# A nanobody on the helical surface of a bacteriophage protein

The surface this nanobody covers is a largely helical patch of a bacteriophage protein, bordered by loops and strands. It mixes arginines and glutamates with a histidine and several aliphatic side chains. All structures here are models, so every effect on binding is a prediction rather than a measurement.

Target sequence: MNVVPITGRRPEEHPKATHLPLCTVLTPELARCLEAVNSATRALRQARIPIEQTSVLDRRLFIREEDSLRLHRHFRKAIRGIRQTTYGMVTVHVVSLLDVDVAWTTPVKEQDQ

Starting nanobody: QVQLVESGGGLVQAGGSLRLSCAASERTFSIIMMGWFRQAPGKEREFVAAIGGSGRVTDYADSVKGRFTISRDNNKNTISLQMNSLKPEDTAVYYCAAEVYEIVGGESRIDWHWGQGTQVTVSS

Structure prediction before any mutation:
Amino acid sequence: MNVVPITGRRPEEHPKATHLPLCTVLTPELARCLEAVNSATRALRQARIPIEQTSVLDRRLFIREEDSLRLHRHFRKAIRGIRQTTYGMVTVHVVSLLDVDVAWTTPVKEQDQ
Amino acid sequence: QVQLVESGGGLVQAGGSLRLSCAASERTFSIIMMGWFRQAPGKEREFVAAIGGSGRVTDYADSVKGRFTISRDNNKNTISLQMNSLKPEDTAVYYCAAEVYEIVGGESRIDWHWGQGTQVTVSS
């Protein structure tokens, strides 16, 4: 059966994630996520960029806004994309690199619109 | 094409001050970051200071914290580096650099650009 993408719903909007089945083996998809996240974590720590939060299944590492320039400088050759999305009063900035997303948030300023 | 033009270099006695400026010539792009690097004779180019496109975030090398201040001027694609309490160890060619975001043919790309450099010499 072909899996049809769910285009209107994202895990970020719904805190309930699909639970992995109880099993005795690591799935290939989870193994790839763990490998990418662990590798990116080591690289960020070597660049003195603290990680505030990790979402392994989303391959996303959250950092402080104050470290975003250090991220850009140290990983400039590895960056594959940049995007941002506003959710109510918060804007999430995302940089894609090293098979993961690295993200931080900023508040939405009411008078800057 | 982004062109970066540095100015403000020169000769100054130890303990003195200089102010460097760098202007980006075009506005067909979004600046992610601008900053300064330096290269002393016989050494590798090293990071000095950077400021983000919004001006909210700055970053400094440990060797210059507290003495150097990076800022953006007049809502232009221009940055300045105020260098105070200069030491002979600060003698170098100072290069302006910019990271820019462009959309070319519907695809995003991130490019880095460098200036030609300006000499700063600090005599004892």

Residues are numbered sequentially along each chain, without an antibody numbering scheme. Each mutant is built from and compared with the best design so far, called the baseline.

## CDR1 and CDR2 along the target helix

The first mutant is I32V/G52D/T58V. Binder Ile32, in CDR1, rests on target His72, while Gly52 and Thr58, in CDR2, only graze target Leu69. Together the edits probably make little difference to binding, and the baseline stays. Val32 keeps His72 and reaches target Ile82, while Val58 remains peripheral. Asp52 packs on Leu69 but approaches the like charge of target Glu65. Binder Asp59 gains Leu69, and binder Met33 loses target Arg73. These gains and losses may cancel.

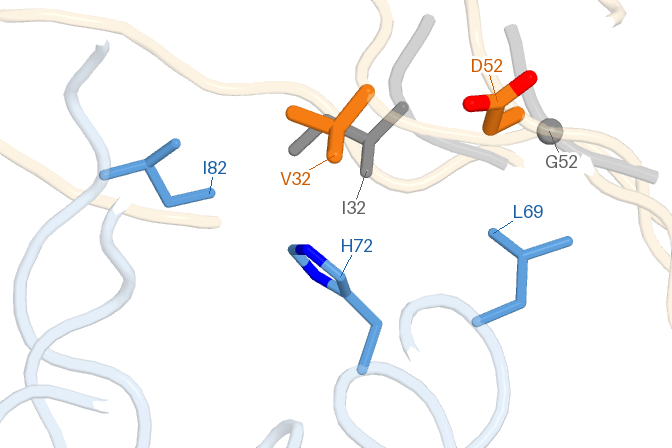
I32V and G52D near target Leu69, His72 and Ile82, with old side chains in gray, new ones in orange and target residues in blue. Each close-up shows one of several predicted models, with close polar atoms joined by dashes; a bond that most other predictions lack is treated as absent in the text.

In I32D/I51L/R56K, the edits replace Ile32 on target His72, Ile51 at the fringe of target Leu69, and Arg56, which forms a salt bridge with target Glu65 near target Lys109. Following these edits, predicted binding is greatly reduced. The mutant has no reliable placement on the target. Lysine preserves the charge at position 56, so a carboxylate at the nonpolar position 32 is a plausible cause, though the effects cannot be separated.

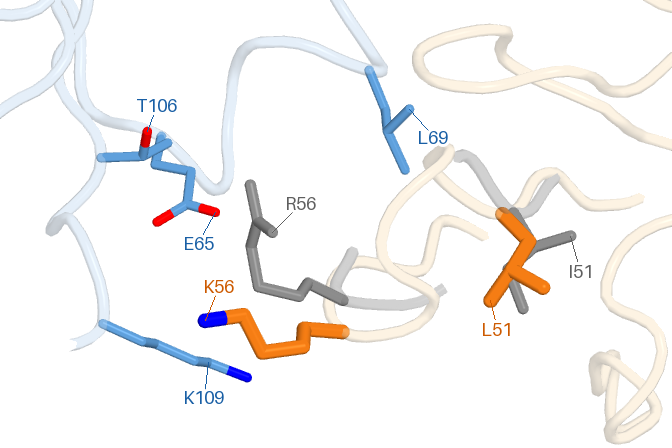
R56K and I51L beside target Glu65, Leu69, Thr106 and Lys109.

I32M/T58A/D59F changes Ile32, on target His72, and the peripheral Thr58, along with Asp59, a CDR2 residue salt-bridged to target Arg70 and Arg73. The sequence containing these edits is predicted to bind far more loosely. No dependable pose emerges. Phenylalanine cannot pair ionically with the arginines, but the other edits may contribute too.

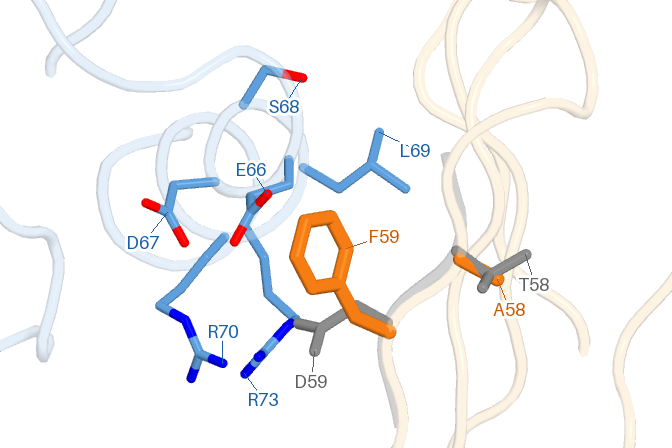
D59F and T58A, laid onto the baseline pose, near target Leu69, Arg70 and Arg73.

G52N/V57G/D59N lies wholly in CDR2. Gly52 skims target Leu69, Val57 packs against target Glu65, Glu66 and Leu69, and Asp59 pairs with the two arginines. Against the target, this mutant is a large predicted step back from the baseline. Its position on the helix is uncertain. Removing both a packing side chain and a negative charge could explain this, although no one edit can be blamed.

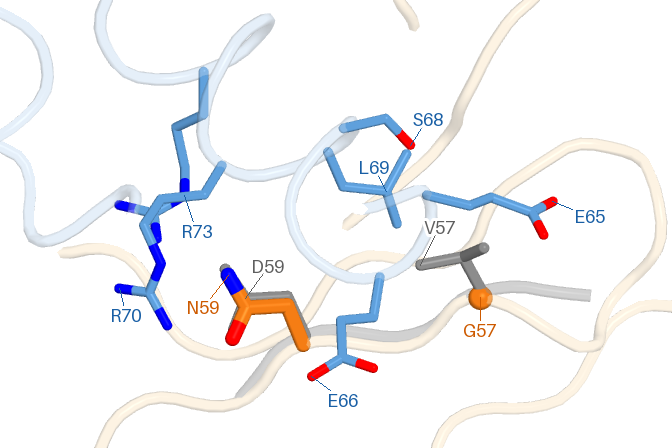
D59N and V57G, laid onto the baseline pose, near target Glu65, Glu66, Leu69, Arg70 and Arg73.

D59P changes only the aspartate that bridges target Arg70 and Arg73. The predicted affinity of this mutant comes out far behind the baseline's, and the model finds no convincing arrangement. The missing salt bridges are a likely reason, though proline could also distort the backbone.

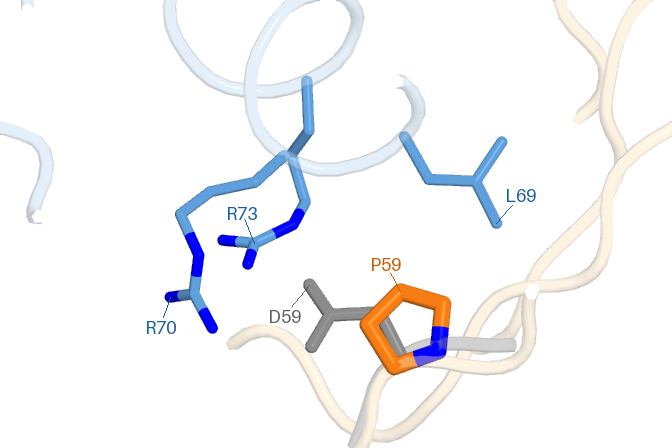
D59P, laid onto the baseline pose, with target Leu69, Arg70 and Arg73.

I32Q puts a polar amide in place of the isoleucine lying on target His72. It probably impairs binding severely. With no trustworthy pose, there are no new contacts to examine. Since valine was tolerated in the first mutant, the position may need a compact, branched, nonpolar side chain.

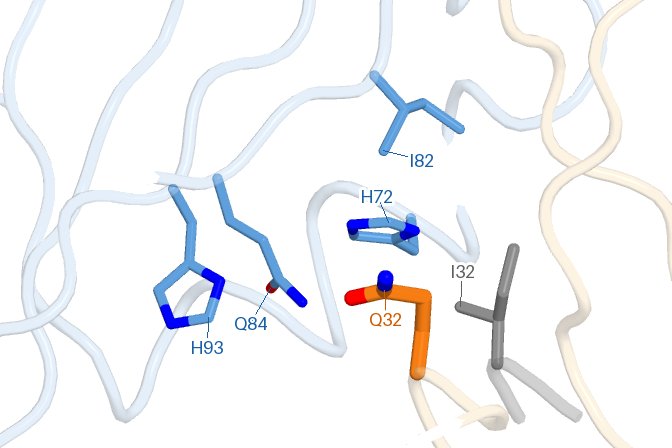
I32Q among target His72, Ile82, Gln84 and His93.

## CDR3 against the helix and adjoining loop

E99L alters a CDR3 glutamate that both packs on target His72 and hydrogen-bonds to it. Following this edit, predicted binding is greatly enhanced, and the mutant becomes the baseline. Leu99 keeps the packing and gives up the hydrogen bond. Farther along CDR3, Ile110 now packs on target Arg76 and forms a backbone hydrogen bond to it, while Asp111 adds a salt bridge to the same arginine. Burying the glutamate's charge may have cost more than its hydrogen bond repaid, and an uncharged residue seems to let the loop settle against Arg76.

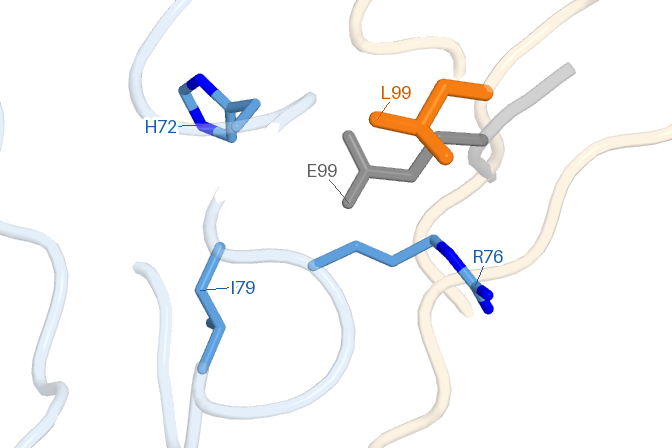
E99L with target His72, Arg76 and Ile79.

On this Leu99 baseline, I32L/I51L/I110W changes Ile32 on target His72, Ile51 at the edge of target Leu69, and Ile110, which touches target Ile79 as well as Arg76. The resulting sequence is expected to bind much more loosely. The binder shifts: Leu32 trades His72 for target Ile82, and Trp110 leaves Arg76 to lie along the target loop from Ile79 to Ile82. Leu51 stays marginal. Binder Ser108 gains a hydrogen bond to the Ile82 backbone, but Asp111 loses its salt bridge and Trp112 loses target Arg73. The bulky indole may draw CDR3 off the helix, although its effect is not isolated.

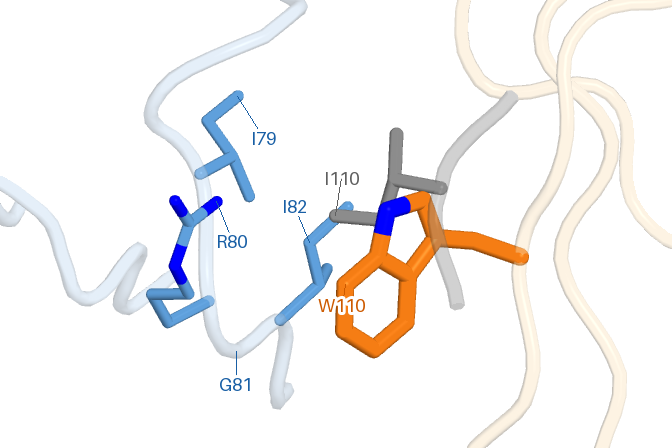
I110W beside target Ile79, Arg80, Gly81 and Ile82, with the old binder laid onto the new pose.

## Around target Leu69, Arg70 and Arg73

D59F now appears alone. In the current baseline, Asp59 packs on target Arg70 and forms salt bridges with both Arg70 and Arg73. This mutant is a major predicted regression, with no well-defined pose. Aromatic rings can stack on arginine, but here that apparently cannot replace a carboxylate.

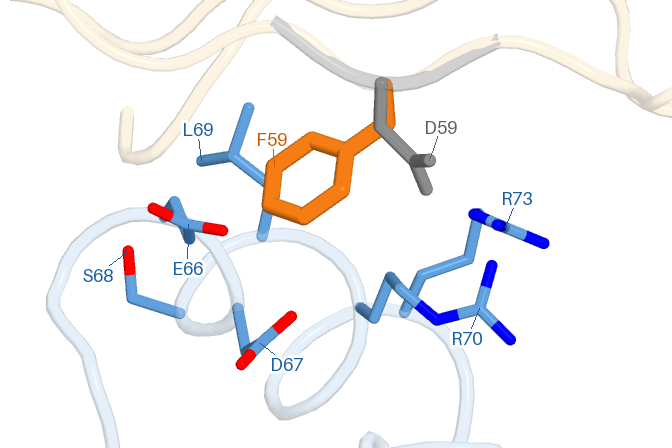
D59F, laid onto the baseline pose, near target Glu66, Leu69, Arg70 and Arg73.

D59N swaps the same arginine-bound aspartate for its amide. Set against the baseline, its computed affinity falls far behind, and its placement is unreliable. Asparagine has nearly the same size and can still form hydrogen bonds, so the negative charge is probably what matters. That reading also fits the proline and phenylalanine results.

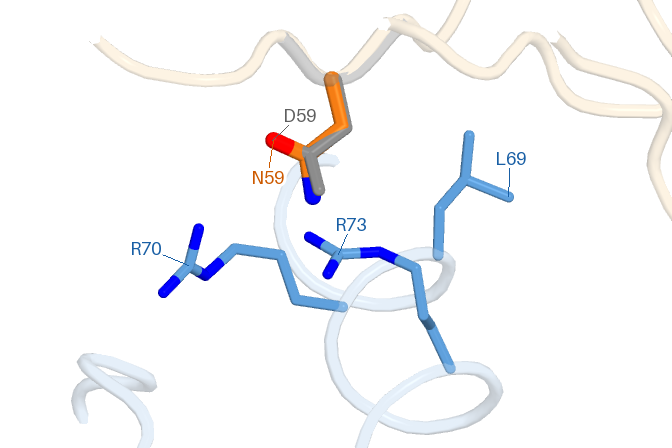
D59N, laid onto the baseline pose, with target Leu69, Arg70 and Arg73.

M33Y replaces a CDR1 methionine that packs on target Leu69 and His72. The edit probably weakens binding a great deal. No credible complex is obtained. Methionine can bend to fit against the helix, whereas a broad, rigid tyrosine ring may not find room.

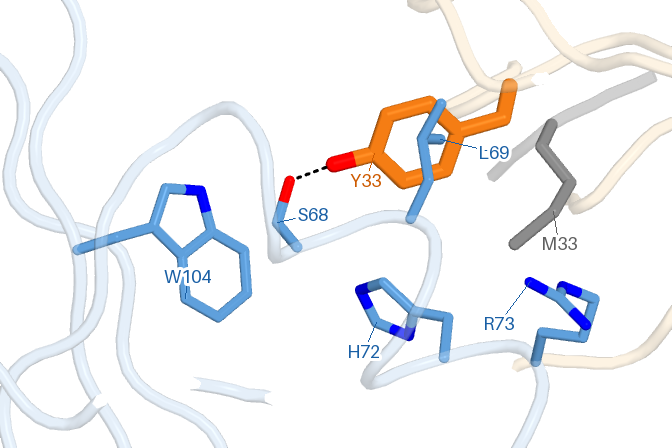
M33Y among target Ser68, Leu69, His72, Arg73 and Trp104.

G52D/D59Y/W112F edits Gly52 beside target Leu69, the salt-bridging Asp59, and Trp112, which lies on target Arg73 and Arg76. Following these edits, modelled binding drops steeply, and the pose is unresolved. Asp52 was tolerated in the first mutant, whereas every single replacement of Asp59 has been costly. Losing that charge could be enough, leaving the effect of Phe112 unknown.

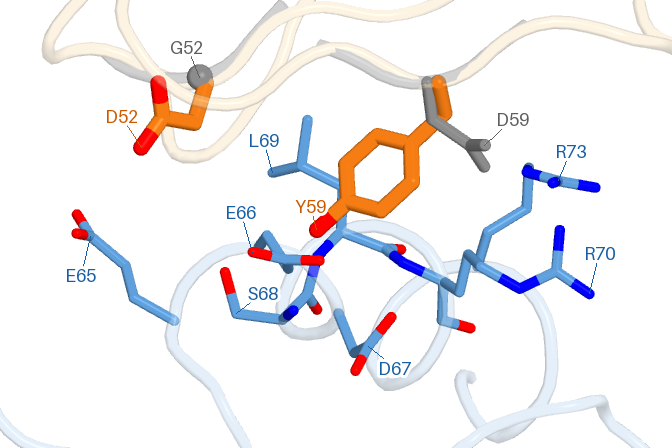
D59Y and G52D, laid onto the baseline pose, near target Glu65, Leu69, Arg70 and Arg73.

## The binder loops from target Glu65 to Ile82

V57K/S108P/R109G replaces Val57, packed on target Glu65, Glu66 and Leu69, and two CDR3 residues: Ser108, which brushes target Arg80, and Arg109, which has no consistent partner. This sequence is predicted to bind far less tightly, with no secure docking position. Lysine might seem suited to the glutamates, but it may sacrifice valine's close fit. Proline and glycine could equally have reshaped CDR3.

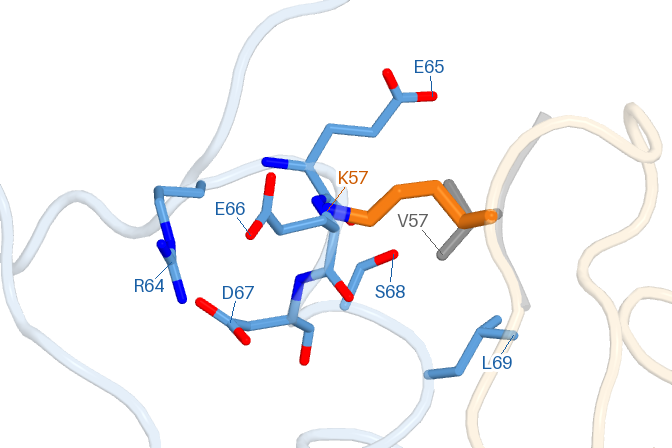
V57K, laid onto the baseline pose, near target Glu65, Glu66 and Leu69.

I32P places proline where isoleucine meets target His72. Relative to the baseline, it marks a large predicted decline. Pro32 makes no lasting contact with the target. In CDR3, Ile110 loses its hydrogen bond to target Arg76, Trp112 loses target Arg73, and Arg109 presses against the like-charged target Arg80. Nonpolar character alone seems insufficient at position 32, where shape may also help support the neighboring loop.

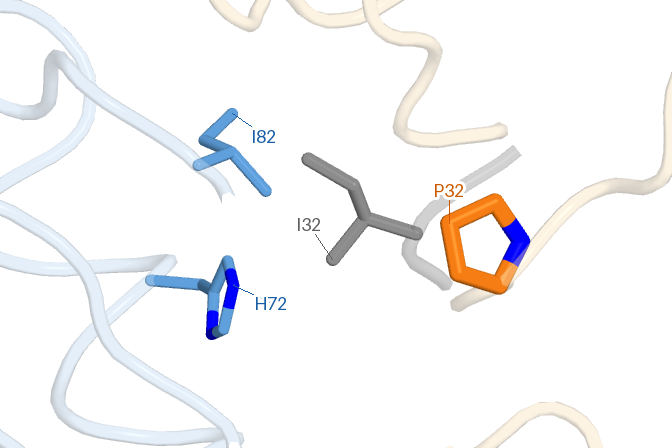
I32P with target His72 and Ile82.

L99Y/I110V/W112V changes Leu99 on target His72, Ile110 on target Arg76 and Ile79, and Trp112 on target Arg73 and Arg76. Its predicted affinity comes out ahead, and it becomes the baseline. Tyr99 lies against Arg73 and Arg76, Val110 preserves its predecessor's packing and backbone hydrogen bond, and Val112 touches only Arg76. Binder Phe37 gains Arg73 and binder Arg56 gains target Pro107, although binder Lys65 nears the like charge of target Arg48. Tyrosine may take over the aromatic role of Trp112, with the smaller valine making room.

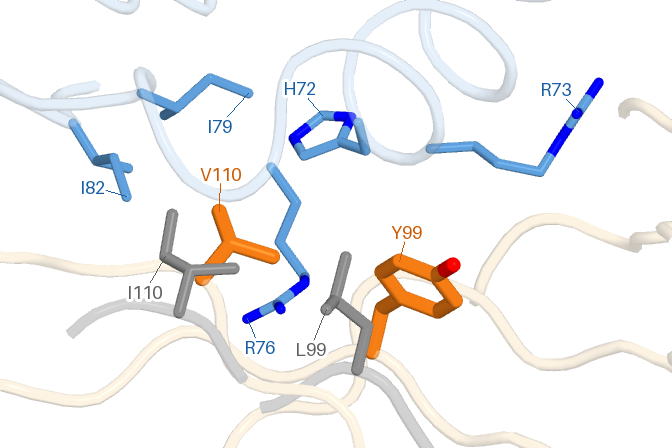
I110V and L99Y with target His72, Arg73, Arg76, Ile79 and Ile82.

Y99L keeps both valines while replacing the tyrosine that rests on target Arg73 and Arg76. It probably impairs binding greatly, so Tyr99 stays. Leu99 returns to target His72 and the pose shifts. Binder Met33 loses Arg73, Asp59 loses its packing on target Arg70, and binder Lys65 moves away from target Arg48. Leucine served well alongside Trp112, which suggests that the arginines favor an aromatic partner from one position or the other. This isolates the value of Tyr99 alongside the valines, but shows no benefit from the valines themselves.

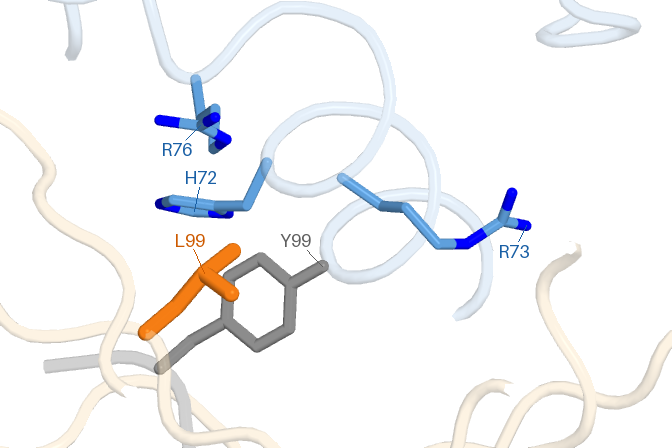
Y99L with target His72, Arg73 and Arg76.

## The assembled interface

The best design carries E99Y/I110V/W112V relative to the start. It is predicted to bind far better than the starting nanobody, and its interface is modelled with confidence.

Final nanobody: QVQLVESGGGLVQAGGSLRLSCAASERTFSIIMMGWFRQAPGKEREFVAAIGGSGRVTDYADSVKGRFTISRDNNKNTISLQMNSLKPEDTAVYYCAAYVYEIVGGESRVDVHWGQGTQVTVSS

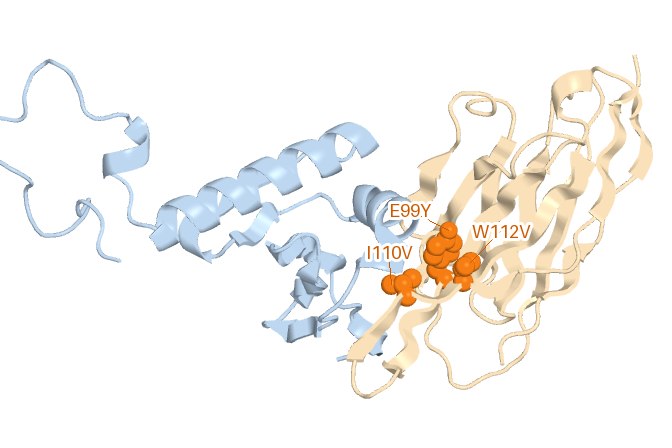
The whole final complex, with the target in pale blue, the binder in pale orange and the side chains that differ from the start as orange spheres.

The predictions favor a binder that meets this target's arginines in two ways. Target Arg70 and Arg73 call for a negative charge, supplied by binder Asp59. Target Arg73 and Arg76 suit an aromatic ring, supplied by Tyr99. A modest aliphatic residue at binder position 110 covers target Arg76 and Ile79 while its backbone hydrogen-bonds to Arg76. With Tyr99 present, valine suffices at position 112.

Around target Leu69 and His72, the models favor a branched nonpolar residue at binder position 32 and flexible methionine at 33. Binder Val57 and the salt bridge from Arg56 to target Glu65 are reasonable to keep, though neither was tested alone. In the final model, binder Tyr101 also hydrogen-bonds to target His72, and Asp62 pairs with target Arg48.

The predictions argue against neutralizing Asp59, placing glutamine or proline at 32 or tyrosine at 33, keeping glutamate at 99, and leaving both 99 and 112 without an aromatic side chain. Tryptophan at 110 is also suspect, although that evidence comes only from a combined mutant.